Antibody variants against a RusA family endodeoxyribonuclease

The target was a bacterial RusA family crossover junction endodeoxyribonuclease.

Target sequence: MLPFEFIVTGSPVSLQTNNRTLLQNWKAKVRQAALDRLPVGASPIITPVRVIIAHYYKRQPPDIDNIIKPIIDGLNLVVYADDKQVTDLIVKRRNLKSLVNVQTIPAIIAQAFANDEPFVYVKIDVASEPFEL

Starting Fv, with heavy chain (HC) and light chain (LC) each numbered sequentially: VH: EVQLVESGGGLVQPGGSLRLSCAASGFTDSYLMTTWVRQAPGKGLEWIGYIIVAFDKIYYASWAKSRSTISRDTSKNTVYLQMGSLRAEDMAVYYCARSPLSFLASPGAWGQGTTVTVSS VL: AIRMTQSPSSFSASTGDRVTITCQASESVSGLVSWYQQKPGKAPKLLIYYAKRLQSGVPSRFSGSGSGTDFTLTISSLQPEDFATYYCAQALPDDEFQIVFGGGTKVEIK

A model of the two together, with the target as the first chain:
């Protein structure tokens, strides 16, 4: 099943929001995006994983540490059994307005990038080797 | 062949406690979650709690937290439910269920149940 | 508190009928919705998981649909063995993780 990749359209909701409905809707959207890509009969990942989160934004993104927990929690029991399995975490943000003359665009991102609206790319992969920095 | 067998049911007095066992056999190493569910006579299904066995991660229904304990014995491939302060409304058939790896949130293997009767 | 409202609570139907059972979640949920069949004196049997995926060995006349708060189990042509009680359930894998069952729908012979 690894690497497992998916796209969530829209802007991520900060963990610190006072709007519980907005946060729950975002978590549900993340989970549904993962479920839509999940192979039929796939076994959940039970080993340590590396998670890459990349927020492609147009304006005023949330602090990148505040977008992590809603996304990681949304994947429990869908992609992996427990968020303790996330031993490696890489979080990025990229300004869509700054991405011009791009030579190579990963296929999974290409359609979302062409739509020119904010999105989040998520990748779950095997954890890095112990001493790989 | 996958089998789940609940045991430990029987007659208990109000204010007493129960200790139920869920023994698994025929699983080769493909279970991650054991769930306890009960059903009172003529009533619907009610979730009690579960354990993700690989991580010893345990969750309880809000109503069950204060008087329930889920635990396991890895050497026996067995999960336990202990519940105290029993009342008439705790009279039910108690099921254990396990999720295969591909259905962690949706248990597909169920035991036949063990009946707990609370005397009046 | 998160609730699943299942409707109807019971109804009568004939062999061959198209049967629809609904569940409504009190909050927006993902596709961690499942459907179970239970016959008297038996343990529940999983029919549908992840809202729409058919469990192995379950007849194709069963199907699941829905998203957000509204979910539906459909039996396209009711068979004699389908007279049973049906339950929906959802899993909510937040910090306090919960599994919540609907109240059940009894499908009776007309």
């Amino acid at each position: 099943m690894l690497p497992f990749e998916f796209i969530v359209t829209g802007s991520p909701v900060s963990l610190q929001t006072n709007n519980r409905t907005l946060l729950q809707n975002w978590k549900a959207k993340v989970r549904q995006a993962a479920l839509d890509r999940l192979p039929v009969g796939a076994s959940p990942i039970i080993t340590p994983v590396r998670v890459i989160i990349a927020h492609y934004y147009k304006r005023q993104p949330p602090d990148i540490d505040n977008i992590i927990k809603p996304i990681i929690d949304g994947l429990n029991l869908v992609v992996y059994a427990d968020d303790k399995q996330v031993t490696d975490l890489i979080v990025k943000r990229r300004n869509l307005k700054s991405l011009v003359n791009v030579q190579t665009i990963p296929a999974i991102i290409a359609q979302a990038f062409a739509n020119d609206e904010p999105f989040v790319y998520v990748k779950i992969d095997v954890a890095s080797e112990p001493f790989e920095l | 062949e996958v089998q789940l067998v609940e045991s430990g049911g029987g007659l208990v007095q109000p204010g007493g406690s129960l200790r139920l066992s869920c023994a698994a056999s025929g699983f080769t190493d493909s279970y991650l979650m054991t769930t306890w569910v009960r059903q009172a006579p003529g009533k619907g299904l009610e979730w009690i709690g579960y354990i993700i066995v690989a991580f010893d991660k345990i969750y309880y229904a809000s109503w069950a937290k204060s008087r329930s304990t889920i635990s396991r014995d890895t050497s026996k491939n067995t999960v336990y439910l202990q519940m105290g302060s029993l009342r008439a409304e705790d009279m039910a058939v108690y099921y254990c269920a396990r999720s295969p790896l591909s259905f962690l949130a949706s248990p597909g293997a169920w035991g036949q149940g063990t009946t707990v009767t609370v005397s009046s | 508190a998160i609730r699943m409202t299942q409707s109807p609570s019971s109804f009568s139907a004939s062999t061959g009928d198209r049967v629809t059972i609904t569940c409504q979640a009190s909050e927006s949920v993902s596709g961690l919705v499942s459907w179970y069949q239970q016959k008297p004196g038996k343990a529940p049997k999983l029919l549908i998981y992840y809202a729409k995926r058919l469990q192995s060995g379950v007849p194709s006349r069963f199907s699941g649909s829905g998203s957000g708060t509204d979910f539906t189990l459909t039996i396209s042509s009711l068979q004699p063995e389908d007279f049973a009680t049906y339950y929906c359930a959802q899993a909510l894998p937040d910090d306090e993780f919960q599994i919540v069952f609907g109240g059940g729908t009894k499908v009776e012979i007309k």

All structures and binding changes described here were computed, not observed in an experiment.

The first variant combined HC S102Q with LC G31S. HC Ser102 rested against target Gly41, while LC Gly31 only grazed target Gln32 and Leu35. Predicted binding moved in neither direction, and the starting design remained the incumbent. The new serine hydrogen-bonded to target Gln32, but the glutamine merely skimmed the target's Gly41–Pro44 loop. Exposed hydrogen bonds often earn little, since water serves equally well.

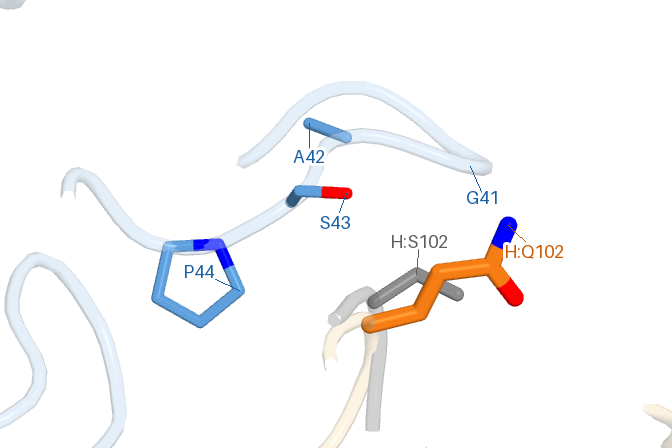
HC S102Q near target Gly41 to Pro44, with the old side chain gray, the new one orange and target residues blue. The close-ups each come from a single predicted structure, whose polar contacts are dashed; the text goes by what most predictions agree on, which may be fewer bonds.

HC L101A/L104I was combined with LC S28F/L32Y. HC Leu101 lay against target Ser43, and HC Leu104 against Pro44, Leu77 and Ala81; LC Ser28 met target Asn25, and LC Leu32 met Arg31 and Val78. Predicted affinity fell far below the incumbent's. No reliable binding arrangement emerged, so the cause could not be located, although reshaping two leucines on partly hydrophobic surfaces may have spoiled the fit.

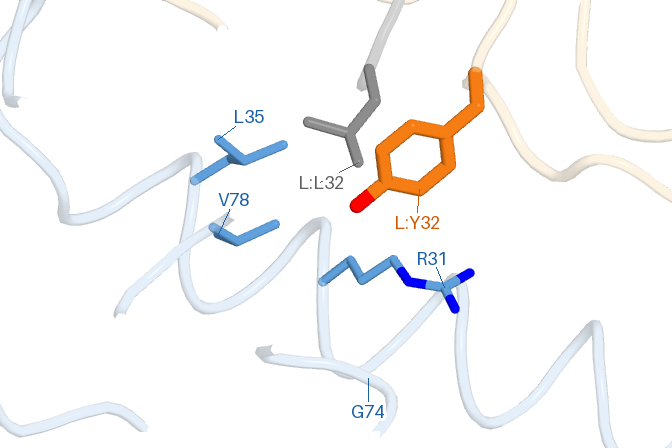
LC L32Y with target Arg31, Leu35, Gly74 and Val78.

In HC I52Q/F55Y/S102Q/F103A, the outgoing Ile52 brushed target Ala81, Phe55 sat on Ala81 and Gln85, Ser102 touched Gly41, and Phe103 had no consistent partner. The modelled grip tightened, and this became the incumbent. HC Tyr55 lay across target Asp82, Lys84 and Gln85, and the unchanged HC Lys57 added a salt bridge to target Asp83. The other new side chains made little or no contact. Tyrosine plausibly suited this polar patch better than phenylalanine, but its contribution was not isolated.

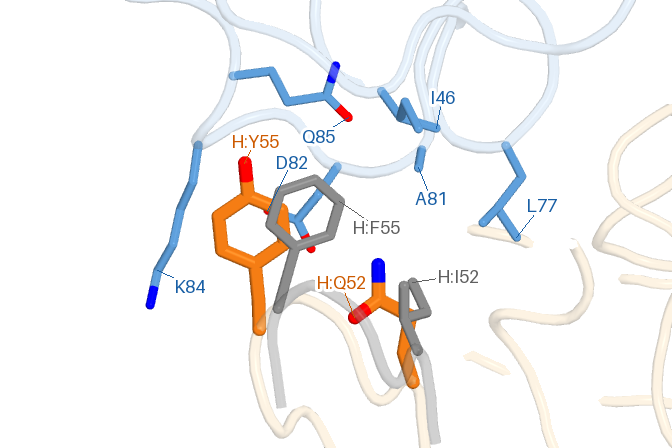
HC I52Q/F55Y with target Ala81, Asp82, Lys84 and Gln85.

HC L104V with LC L32Q replaced the leucine contacting target Pro44, Leu77 and Ala81 and the one contacting target Arg31. According to the model, binding decreased, and the pair was dropped. The valine no longer reached target Ala81, the glutamine still lay against Arg31, and HC Lys57 lost its bridge to target Asp83. Reduced hydrophobic coverage was a reasonable explanation, with either mutation potentially responsible.

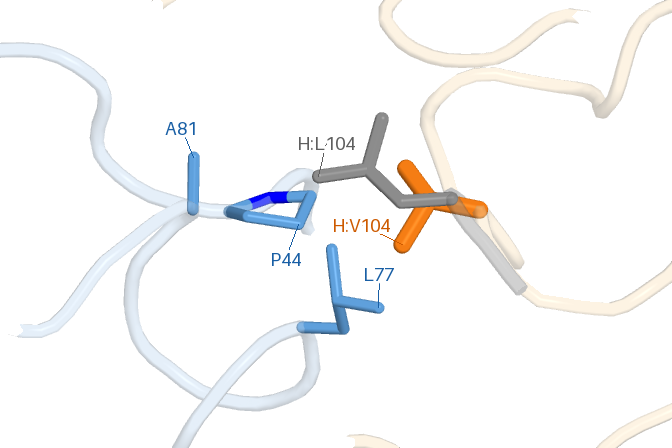
HC L104V with target Pro44, Leu77 and Ala81.

LC Y50I replaced a CDR-L2 tyrosine that covered target Leu35 and Leu38. Against the incumbent, the predicted outcome was a loss. Isoleucine kept target Leu35 but gave up Leu38, suggesting that hydrophobicity was insufficient without the ring's reach.

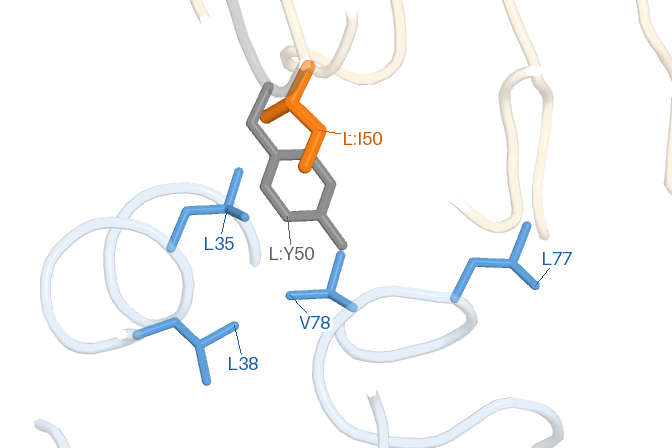
LC Y50I with target Leu35 and Leu38.

Next came LC S28P/S30L/G31D/Y49F. Ser30 lay on target Ala28 and hydrogen-bonded to Arg31, while Ser28, Gly31 and the framework Tyr49 lightly touched target Asn25, Gln32 and Gly41, respectively. Computed binding went sharply down. LC Pro28 met target Thr21, and LC Leu30 lay on target Lys27 and Arg31 without the hydrogen bond; the other replacements contributed little contact. LC Arg53 also lost its bond to the target Leu38 backbone. Lost hydrogen bonds and an altered CDR-L1 shape could both have mattered.

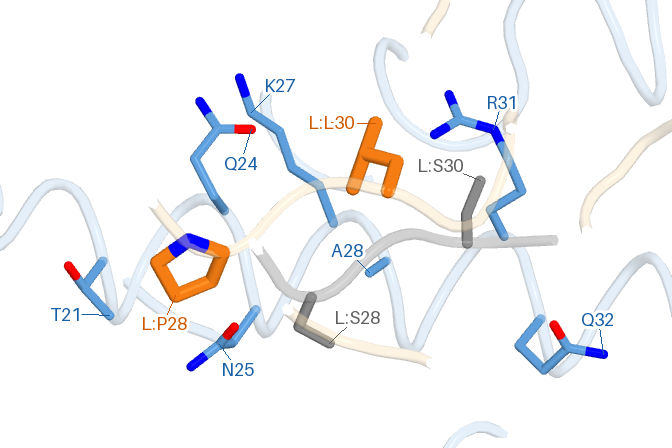
LC S28P/S30L with target Thr21, Asn25, Lys27, Ala28 and Arg31.

HC L32K/L101F was paired with LC D94I/D95E. In the incumbent, HC Leu32 had no stable contact, HC Leu101 grazed target Ser43 and Pro44, and LC Asp94 grazed target Gln24, Lys27 and Arg31. LC Asp95 bridged to target Lys69 but sat near the like-charged Asp73. Predicted affinity was maintained, and the incumbent stayed. LC Ile94 settled on target Gln24, LC Glu95 disengaged, and the HC replacements remained peripheral. Losing an attraction and a repulsion together may have cancelled out.

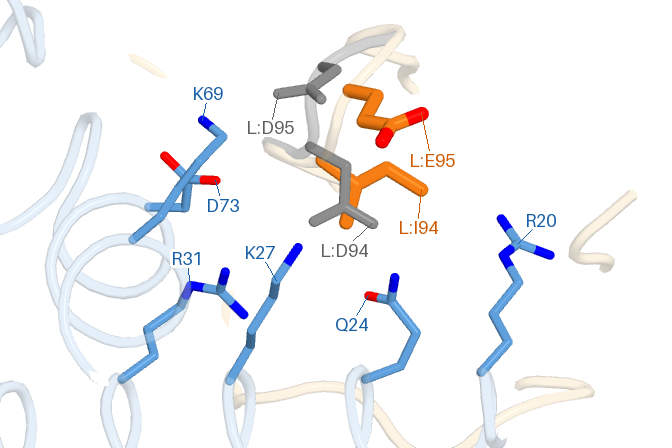
LC D94I/D95E with target Gln24, Arg31, Lys69 and Asp73.

HC Y55W/L101Q/Q102M came with LC Y50V. HC Tyr55 had covered target Asp82, Lys84 and Gln85, LC Tyr50 had covered target Leu35 and Leu38, and the two CDR-H3 residues had skirted the target's Gly41–Pro44 loop. The modelled grip loosened greatly, and no dependable pose was found. Given the isoleucine result, valine at LC 50 was a suspect, but the bulkier tryptophan and the other mutations could not be cleared.

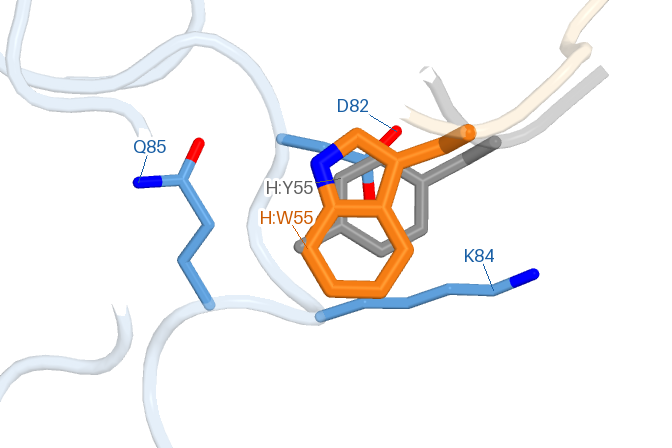
HC Y55W with target Asp82, Lys84 and Gln85.

LC Y50D changed only the tyrosine over target Leu35 and Leu38. The model indicated a large decrease in binding. Aspartate scarcely reached target Leu35, and small packing gains elsewhere did not compensate. A short, charged side chain probably both uncovered the leucines and was costly to strip of water beside them, which would explain why it fared worse than isoleucine.

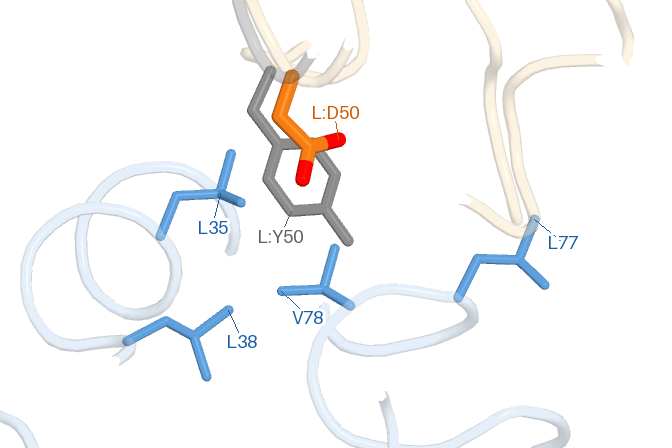
LC Y50D with target Leu35 and Leu38.

HC Q52R/K57R altered two CDR-H2 residues: Gln52 faintly touched target Ala81 and Asp82, and Lys57 bridged to target Asp82 and Asp83. The predicted outcome was a gain, making this the new incumbent. HC Arg52 formed a salt bridge with target Asp82, while HC Arg57 retained both bridges despite the nearby positive charge of target Lys84. Guanidinium groups pair well with carboxylates, and the added bridge was the likeliest benefit, though the mutations were not separated.

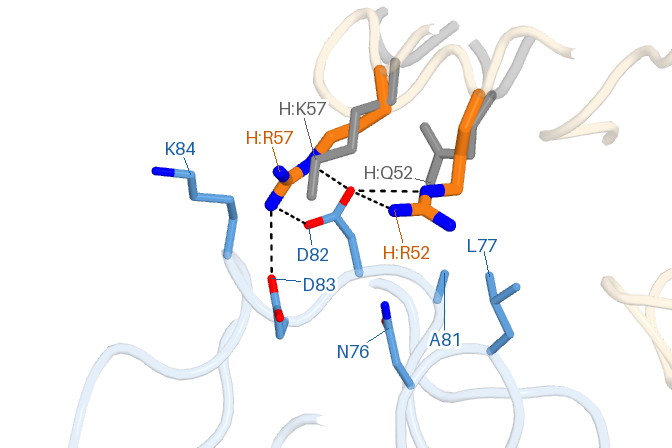
HC Q52R/K57R with target Asp82, Asp83 and Lys84.

HC R52F with LC F97H replaced that arginine on target Asp82 and a phenylalanine resting on target Leu77. Computed binding went down, and neither mutation was kept. HC Phe52 lay on target Ala81 with no salt bridge, HC Arg57 lost its bridge to target Asp83, and LC His97 left target Leu77, only brushing Asn76 and Asp82. Either the weakened charge pairing or the lost packing might have been responsible.

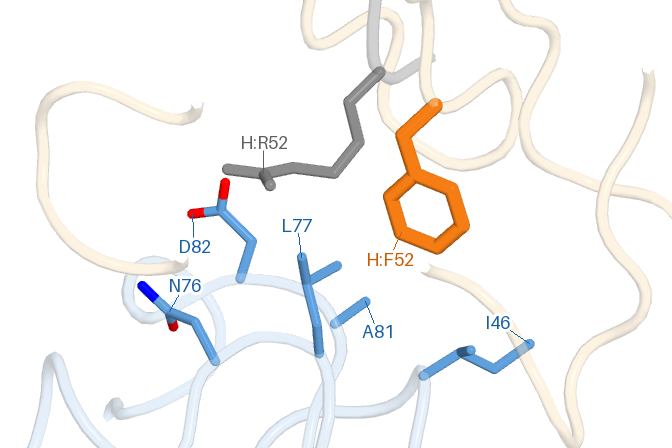
HC R52F with target Leu77, Ala81 and Asp82.

LC F97N changed the phenylalanine on target Leu77 alone. Predicted affinity held level, leaving the incumbent in place. Asparagine made no lasting contact, so the ring seemed dispensable. That pointed toward HC R52F as the cause of the preceding loss, although histidine need not behave like asparagine.

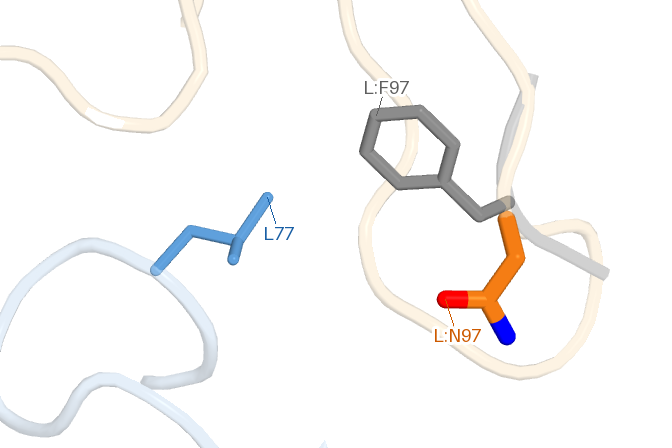
LC F97N with target Leu77.

HC A105T replaced a CDR-H3 alanine that just reached target Leu77. The modelled grip tightened, and the variant became the incumbent. Threonine pressed against target Leu77, while HC Tyr31 gained contact with target Ala81 and a hydrogen bond to the Ile46 backbone. Some contacts slipped, including that of HC Leu104 with target Leu77. The slightly larger side chain probably filled a gap and reseated the neighboring loops.

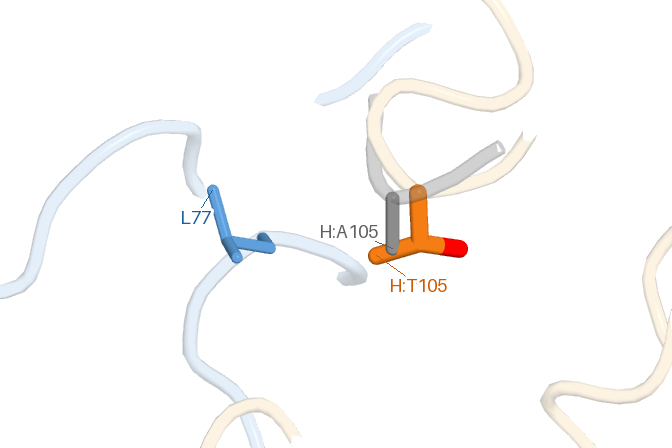
HC A105T with target Leu77.

LC P93L replaced a CDR-L3 proline lying against target Arg31. According to the model, binding was essentially unaffected, and the proline stayed. Leucine touched target Arg31, Asn76 and Leu77 only lightly, while LC Asp94 gained a salt bridge to target Arg20 and a hydrogen bond to Gln24. The loop apparently traded packing for polar contacts of similar worth.

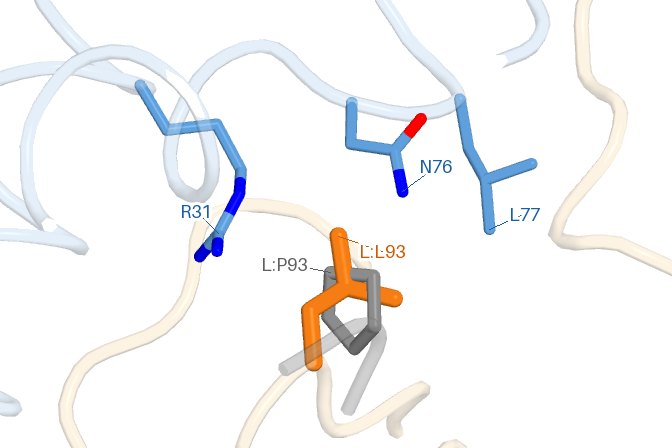
LC P93L with target Arg31, Asn76 and Leu77.

HC L101E put a charge in place of the leucine skimming target Ser43 and Pro44. Against the incumbent, the predicted outcome was a wash, and it was not adopted. Glutamate made the same marginal contacts, suggesting an exposed, tolerant position. The large losses in variants carrying alanine or glutamine there may therefore have come from the accompanying mutations.

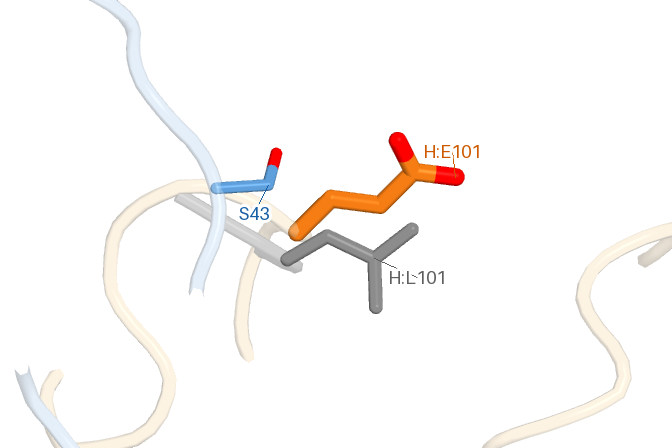
HC L101E with target Ser43.

The best design overall carried HC I52R/F55Y/K57R/S102Q/F103A/A105T and an unchanged LC. It had a confidently modelled interface and was predicted to bind far better than the starting Fv.

Final sequence: VH: EVQLVESGGGLVQPGGSLRLSCAASGFTDSYLMTTWVRQAPGKGLEWIGYIRVAYDRIYYASWAKSRSTISRDTSKNTVYLQMGSLRAEDMAVYYCARSPLQALTSPGAWGQGTTVTVSS VL: AIRMTQSPSSFSASTGDRVTITCQASESVSGLVSWYQQKPGKAPKLLIYYAKRLQSGVPSRFSGSGSGTDFTLTISSLQPEDFATYYCAQALPDDEFQIVFGGGTKVEIK

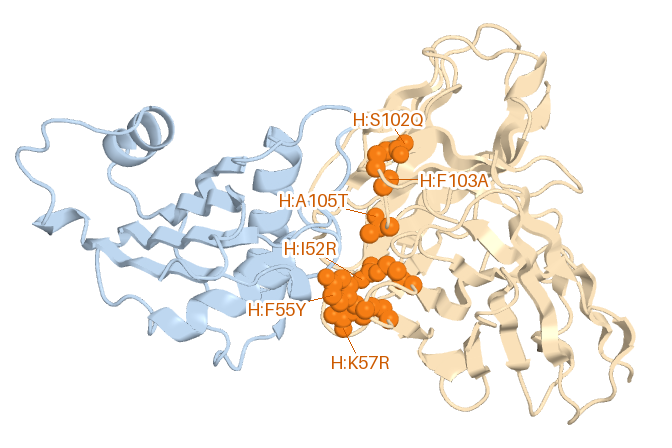
The final complex, with the target pale blue, the binder pale orange and side chains differing from the start as orange spheres.

For this target, the predictions favored positive charge facing its Asp82 and Asp83, supplied by arginines at HC 52 and 57, with HC Tyr55 across the adjoining polar surface. On its hydrophobic Pro44, Leu77 and Ala81, they favored HC Leu104 alongside a threonine at HC 105. Target Leu35 and Leu38 were best served by the broad ring of LC Tyr50, with LC Arg53 bonding to the nearby backbone. Around target Arg31, the preferred design retained a small hydrogen-bonding serine at LC 30, leucine at LC 32 and a salt-bridging aspartate at LC 94, although that aspartate appeared replaceable.

The clearest thing to avoid was a shorter or charged residue at LC 50. Removing the charge at HC 52, changing the leucines at HC 104 and LC 32, and extensively rebuilding CDR-L1 were also disfavored, though only in combinations. HC 101, LC 93 and LC 97 each tolerated a very different side chain with no predicted gain in binding.